# Binder substitutions against a DUF3024 domain-containing protein

The target was a DUF3024 domain-containing protein from Gammaproteobacteria.

Target sequence: MTVSKLEEMSDRIELAHQRVQKDFQDINPVVGLSRKMRDIGYDVDVIMIDCHSTKRRIILLLHDDSPNTVRYQFAFLDKDPGDQYEDISHQELSEQMLYDWMVSYFSKTNL

Starting minibinder: MSIIEKLKELKEKFKNGEISPDEFIDQLRELAKEAKKQDLSPSERDEFFILFVNSIILLERKRGFKDSDFEWLYFPR

Every structure and outcome here was computed, and no binding was measured in an assay.

## The strand and the flanks of the helices

Trial 1 made the substitutions L51F+L73I in the starting binder, the first baseline. L51, on helix 3, only grazed the target's D83, while L73, in the binder's strand, packed against the target's V31 and shared backbone hydrogen bonding with it. The variant looked like a worse binder than the baseline in the prediction and was dropped. F51 packed on D83, but I73 lost the backbone pairing and merely brushed the target's V30 and V31. A loosened strand was a plausible cause.

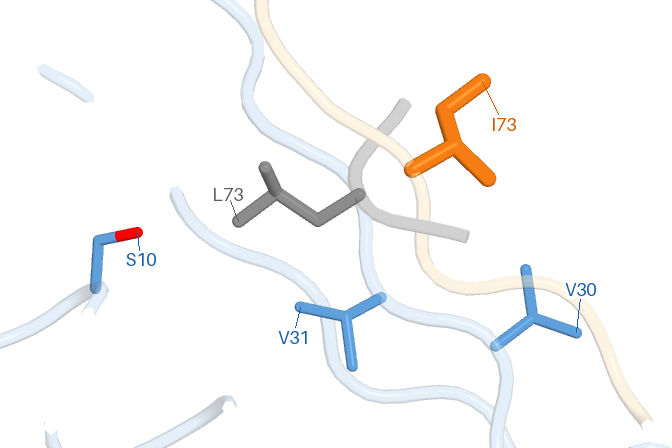
L73I beside the target's S10, V30 and V31, with the old side chain gray, the new one orange and target residues blue. Throughout, dashed lines are the polar contacts of just the one model drawn; the description keeps to bonds found in a majority of the models.

Trial 2 was A32K+V53A. A32, on helix 2, rested on the target's Y42, and V53, on helix 3, on its M37 and L61. In terms of predicted binding, this was a step backward. K32 reached the target's I40 and G41 as well as Y42, but took over a hydrogen bond to the G41 backbone that the binder's K36 had made. A53 kept only M37, so thinner hydrophobic packing may have outweighed anything the lysine added.

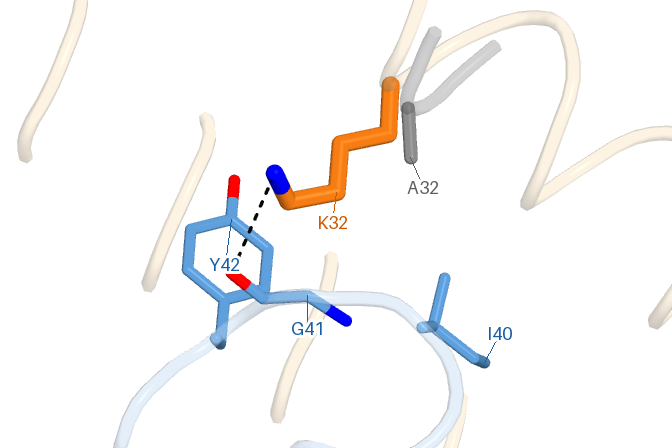
A32K with the target's I40, G41 and Y42.

Trial 3, D46E+L51V, changed the helix 3 aspartate that formed a salt bridge with the target's R71, and the leucine that grazed its D83. The pair seemed to leave predicted affinity intact, and the baseline stayed. E46 preserved the salt bridge, while V51 made no steady contact. Apparently the acid could be longer, and the leucine's light touch was dispensable.

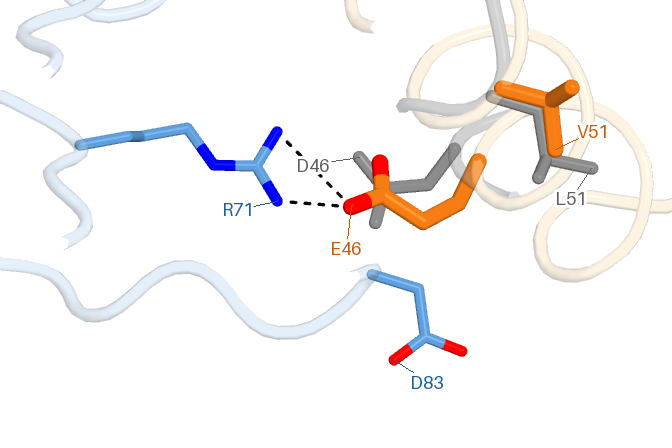
D46E and L51V with the target's R71 and D83.

## Helix 3 and the target's P81 to Y85

Trial 4 was F48W+N54D. F48 hardly touched the target's Y42, whereas N54 packed on its P81 and hydrogen-bonded to Y85 and the G82 backbone. Carrying these substitutions, the modelled complex appeared far less stable than the baseline. No reliable pose emerged, so there were no new contacts to read. Aspartate cannot donate hydrogen bonds as asparagine does, and would bring a negative charge near the target's D80 and D83, though the bulky tryptophan could also have contributed.

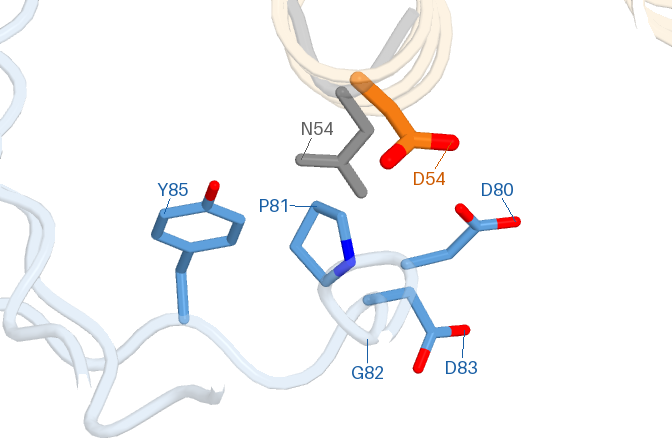
N54D with the target's D80, P81, G82, D83 and Y85.

In trial 5, I50T+E60D, the isoleucine had packed on the target's R71, D83 and Y85, and the glutamate had hydrogen-bonded to its S34. The variant was predicted to be a far worse binder. T50 retained only Y85, and D60 lost S34 and just grazed the target's M48. The binder's F49, I56 and I57 also shed contacts. Shortening side chains at both ends of this face probably unseated the helix.

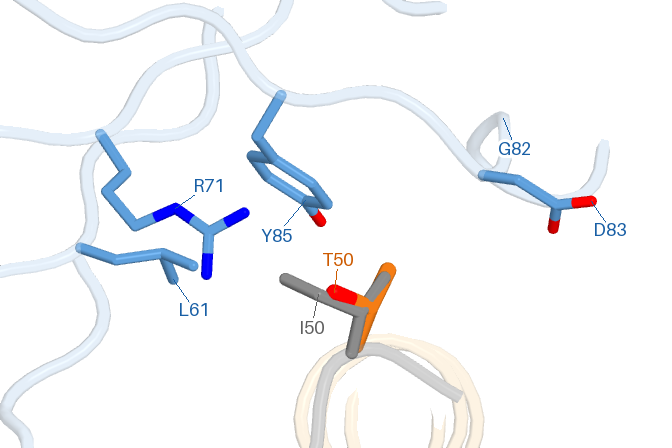
I50T with the target's L61, R71, G82, D83 and Y85.

Trial 6 combined D46N+E71H. D46 held the salt bridge to the target's R71, and the binder's E71 paired through its backbone with the target's L33. For computed binding this was neither a gain nor a loss, and it was not kept. N46 still hydrogen-bonded to R71, and H71 maintained the pairing, which needs no particular side chain. A neutral polar partner seemed sufficient for the arginine.

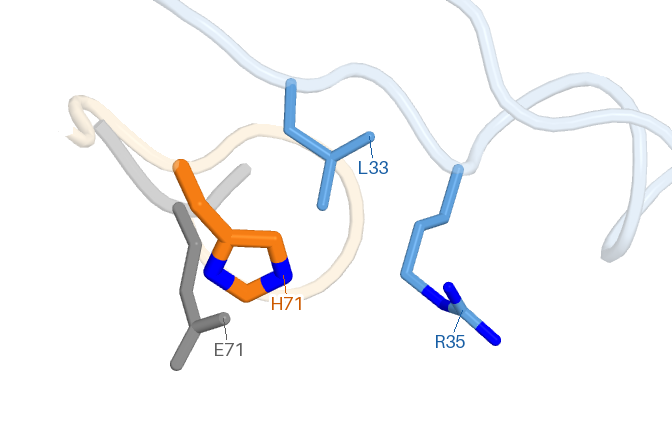
E71H with the target's L33 and R35.

Trial 7 was I50P+F65Y, replacing the isoleucine that lay against the target's R71, D83 and Y85 and a loop phenylalanine with no steady target contact. The pair was predicted to diminish affinity greatly. P50 touched only Y85, and Y65 remained away from the target. Proline was the likelier culprit, since it lost the same packing as threonine and, lacking a backbone NH, tends to disrupt helices.

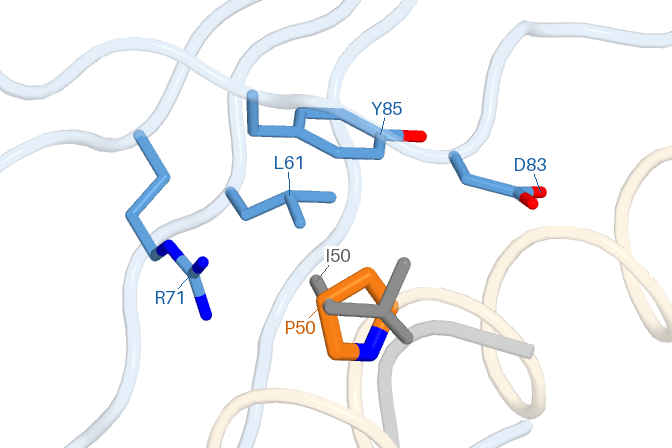
I50P with the target's L61, R71, D83 and Y85.

## The rim and the helical face

Trial 8, K36L+L73G, replaced the binder lysine that hydrogen-bonded to the target's G41 backbone and the leucine paired with its V31. The computed complex appeared far less stable than the baseline. Neither new residue held a steady target contact. Leucine cannot make the lysine's hydrogen bond, and glycine offers no side chain for packing and favors strands poorly. As in trial 1, losing L73 coincided with losing the V31 pairing, suggesting that this leucine helped seat the strand.

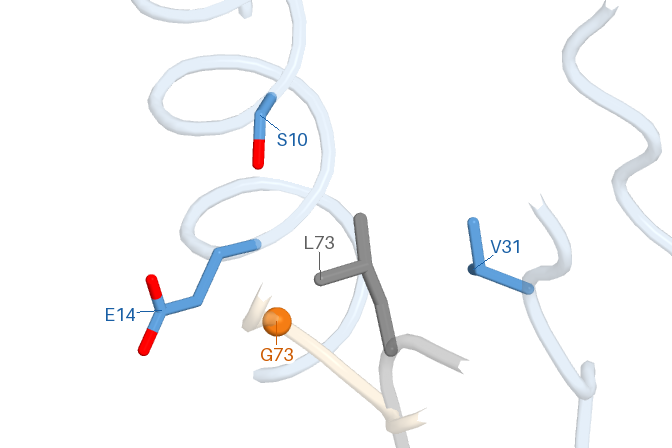
L73G with the target's S10, E14 and V31.

Trial 9 was R29K+R77M. R29, on helix 2, packed on the target's I40 and hydrogen-bonded to its D39 backbone, while R77, at the binder's C terminus, brushed the target's Q21. The variant looked like a worse binder in the model. K29 kept I40 but lost the hydrogen bond, perhaps for want of arginine's reach, and M77 still only brushed Q21. The binder's E71 also lost its pairing with the target's L33, which the local changes did not explain.

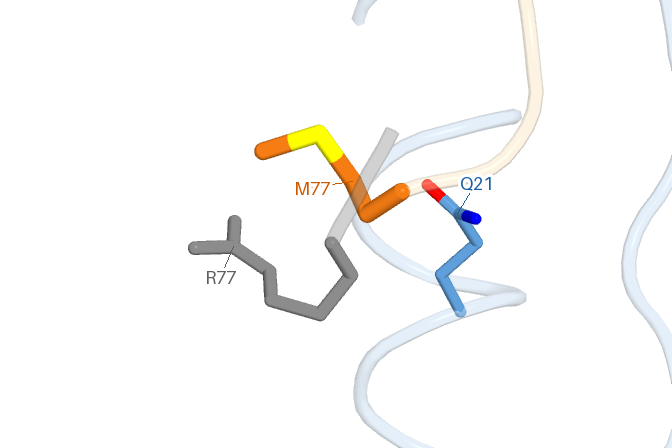
R77M with the target's Q21.

Trial 10 introduced K11W+F49Y. K11, on helix 1, had only a glancing contact with the target's D80, whereas F49 sat among its M37, Y42, V44 and H63. In predicted binding, this was a large step backward. W11 made no steady contact, and Y49 kept V44 and H63 but lost M37 and Y42. This largely hydrophobic site may have had no place for a hydroxyl, although the tryptophan was not tested separately.

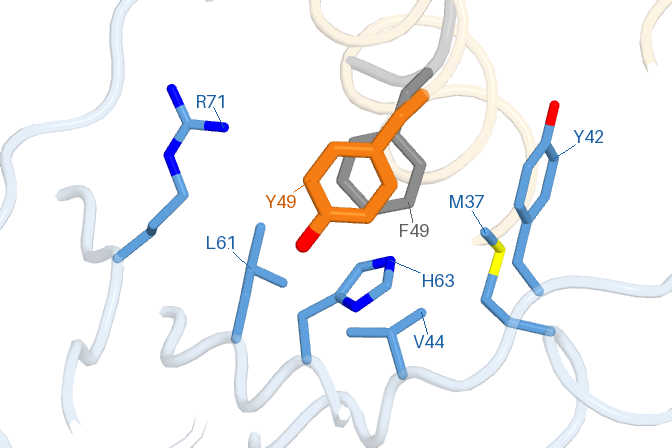
F49Y with the target's M37, Y42, V44, L61, H63 and R71.

Trial 11, I50K+E60R, returned to the isoleucine packed on the target's R71, D83 and Y85 and the glutamate bonded to its S34. The pair seemed to diminish predicted affinity sharply. The binder could not be placed with confidence. A lysine next to R71 could be repelled, and arginine would reverse the charge facing S34. Every replacement of I50 had now fared badly, though always alongside another substitution.

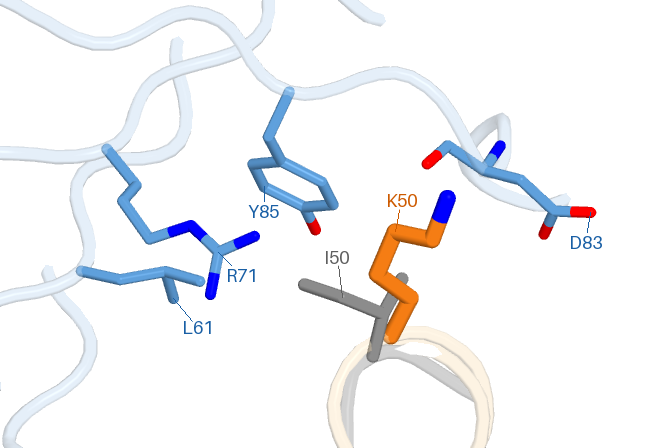
I50K laid onto the baseline's pose, with the target's L61, R71, D83 and Y85.

Trial 12 was I25F+L58I, at residues that only skimmed the target's I40 and D80, respectively. With these, the modelled complex appeared as stable as the baseline, which was retained. F25 packed on I40, and I58 on the target's D80 and P81. However, the binder's K15, I56 and I57 each gave up some packing, so gains at the rim may have been cancelled elsewhere.

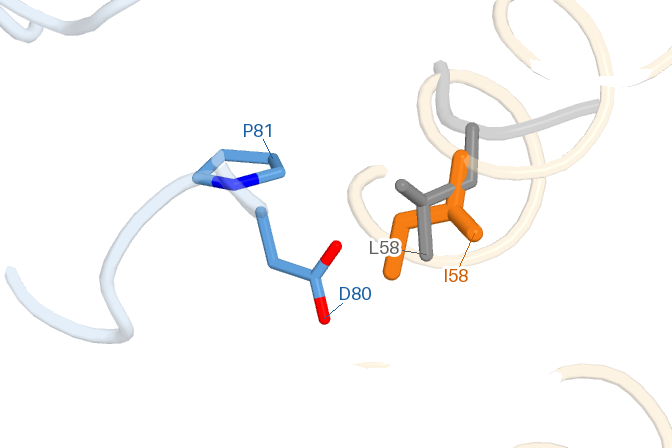
L58I with the target's D80 and P81.

## The strand beside the target's L33 and its neighboring contacts

Trial 13 was F70Y+E71H. F70 packed on the target's L33, S34 and M48, and E71 paired with the L33 backbone. The variant was predicted to be a better binder and became the baseline. Y70 kept the phenylalanine's contacts and added the target's G32, while H71 kept the pairing and packed on its R35. The binder's R29 also gained a salt bridge with the target's D39. A more snugly seated strand was a reasonable explanation. Since E71H had brought no gain alongside D46N, the tyrosine may have mattered more, but it was never tried alone.

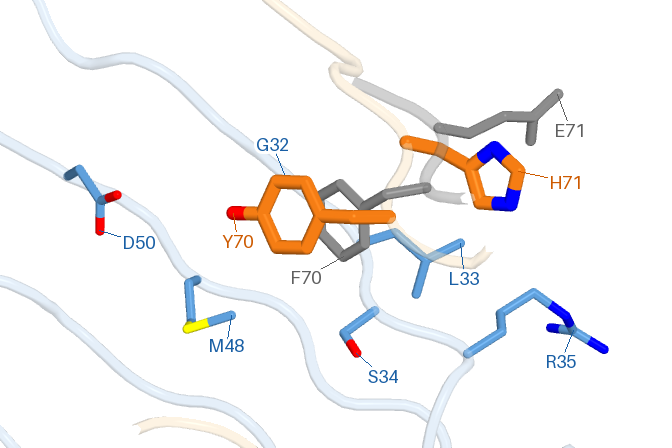
F70Y and E71H with the target's G32, L33, S34, R35, M48 and D50.

Trial 14 added F52M+D69S to this new baseline. F52 packed on the target's M37, I40 and Y42. D69 paired with the target's R35 backbone and formed a salt bridge with its K36, but lay near its like-charged D39. In computed binding this was neither a gain nor a loss, and it was set aside. M52 kept I40 and Y42, and S69 kept the backbone pairing and the packing on K36. Removing an attraction and a repulsion together may have balanced out.

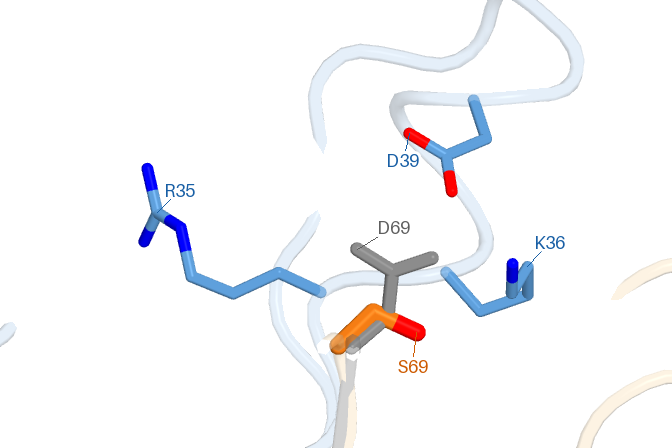
D69S with the target's R35, K36 and D39.

Trial 15, F52M+H71K, changed the same phenylalanine along with the histidine that paired with the target's L33 and leaned on its R35. Predicted affinity seemed intact, and the baseline stood. M52 again lost only the target's M37, and K71 kept the pairing without the R35 packing. Methionine appeared an adequate hydrophobic substitute, and the backbone at position 71 seemed to matter more than the side chain.

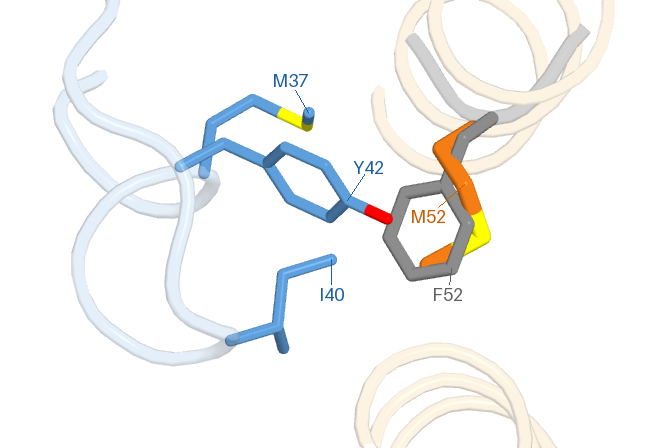
F52M with the target's M37, I40 and Y42.

Trial 16 was N54L+H71M. N54 by now hydrogen-bonded to the target's Y85 and its P81 and G82 backbones, and H71 lay against its L33 and R35. Carrying the pair, the predicted complex appeared far less stable, and it had no trustworthy pose. Position 71 had accepted quite different side chains, so suspicion fell on position 54. Leucine, like aspartate before it, could not donate hydrogen bonds to the target's loop.

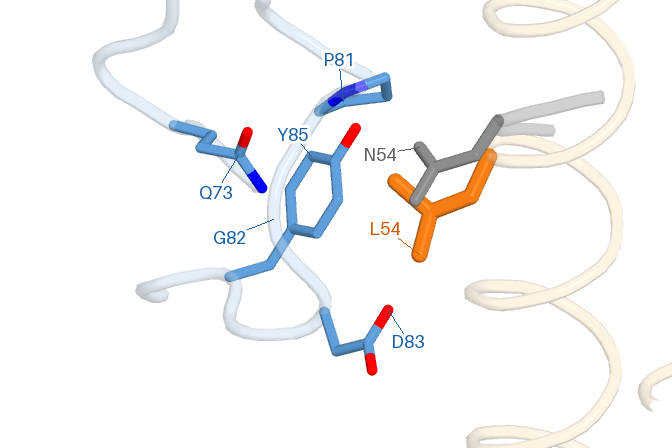
N54L with the target's Q73, P81, G82, D83 and Y85.

## Along helix 3 and the strand

Trial 17 was V53A+I57V. V53 touched the target's M37 and L61, and I57 its V46, M48, I59 and P81. The variant looked like a far worse binder in the prediction. A53 still reached both partners this time, while V57 lost V46. The contact changes were modest for so large a drop, but trimming neighboring side chains probably left the hydrophobic center underfilled.

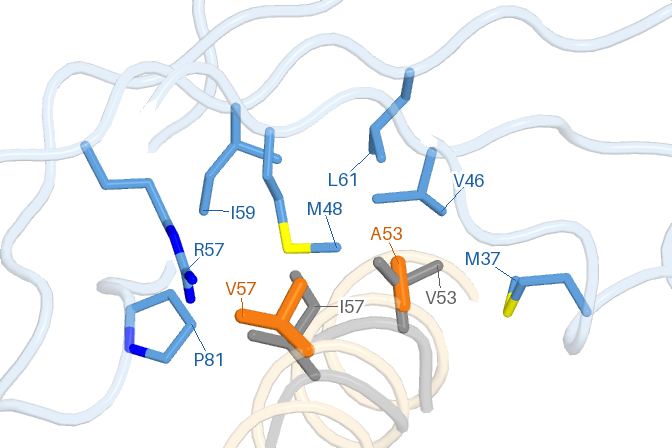
I57V and V53A with the target's M37, V46, M48, R57, I59, L61 and P81.

Trial 18, V53F+Y70N, replaced that same valine and the tyrosine spread across the target's G32, L33, S34 and M48. In modelled binding it was a large step backward. F53 added the target's V46, M48, I59 and Y85 to the valine's contacts, but N70 only grazed L33 and R35, and the binder's I25 and R29 lost contacts too. Losing the aromatic anchor could account for this, as could crowding by phenylalanine. Extra contacts at one position had not ensured a better fit overall.

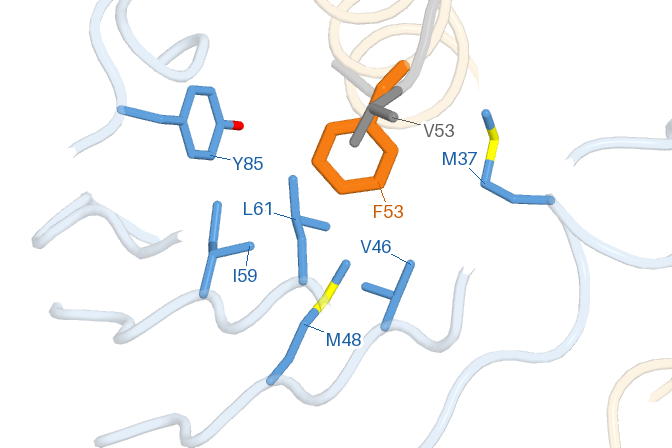
V53F with the target's M37, V46, M48, I59, L61 and Y85.

Trial 19 was R61D+Y74A. The binder's R61 formed a salt bridge with the target's D80. Y74 paired with the target's V31 backbone, hydrogen-bonded to its S10, and packed on I13, E14, H17 and V31. The pair was predicted to enhance affinity and became the baseline. D61 formed a salt bridge with the target's R57 instead, while the binder's K11 and L58 packed on D80. A74 kept the pairing and the packing on H17 and V31. An acid may have suited the neighborhood of R57 better, or alanine may have let the strand settle, but the effects could not be separated.

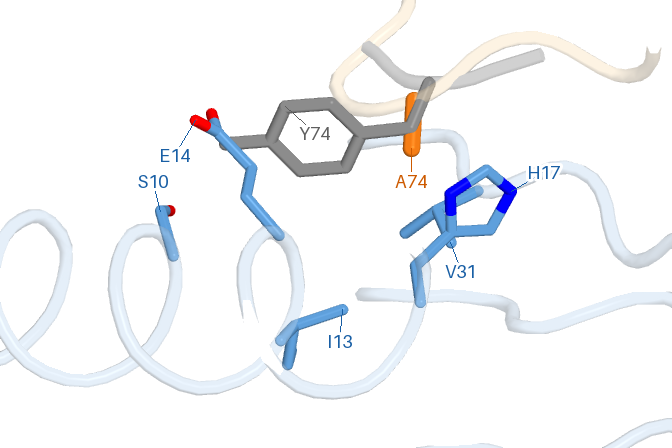
Y74A with the target's S10, I13, E14, H17 and V31.

## What the target wants from a binder

The best design carried R61D+F70Y+E71H+Y74A. It had a confidently modelled interface and was predicted to bind far better than the start.

Final minibinder: MSIIEKLKELKEKFKNGEISPDEFIDQLRELAKEAKKQDLSPSERDEFFILFVNSIILLEDKRGFKDSDYHWLAFPR

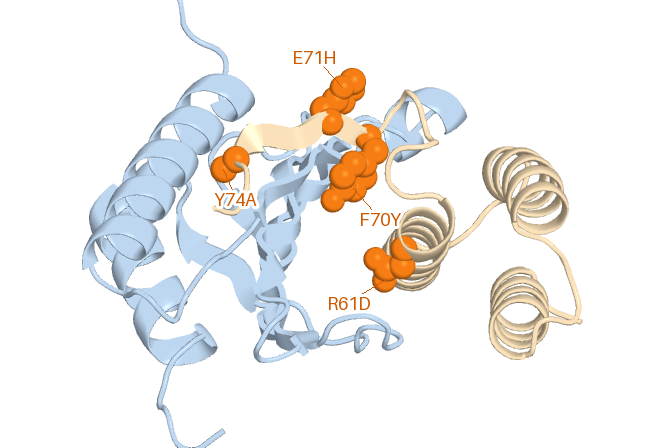
The whole final complex, with the target pale blue, the binder pale orange and side chains that differ from the start as orange spheres.

The predictions favored a hydrophobic face on the binder's helix 3, with F49, I50, V53 and I57 fitted against the target's M37, V44, V46, L61 and Y85. Beside it they favored asparagine at binder position 54, hydrogen-bonding to the target's P81, G82 and Y85, and glutamate at 60 reaching its S34. They also favored a strand paired with the target's V31 and L33, with an aromatic at binder position 70, preferably tyrosine, and leucine at 73. The best design had aspartate at 61 facing the target's R57, and alanine at 74.

There was more latitude at binder position 46, which took an acid or an amide, at 52, which took methionine, and at 69 and 71, where backbone pairing survived side-chain changes. Because substitutions came in pairs, individual assignments remained inferences. The predictions argued against shrinking the central hydrophobic residues, putting polar groups or proline among them, removing the hydrogen-bond donor at 54, or loosening the strand.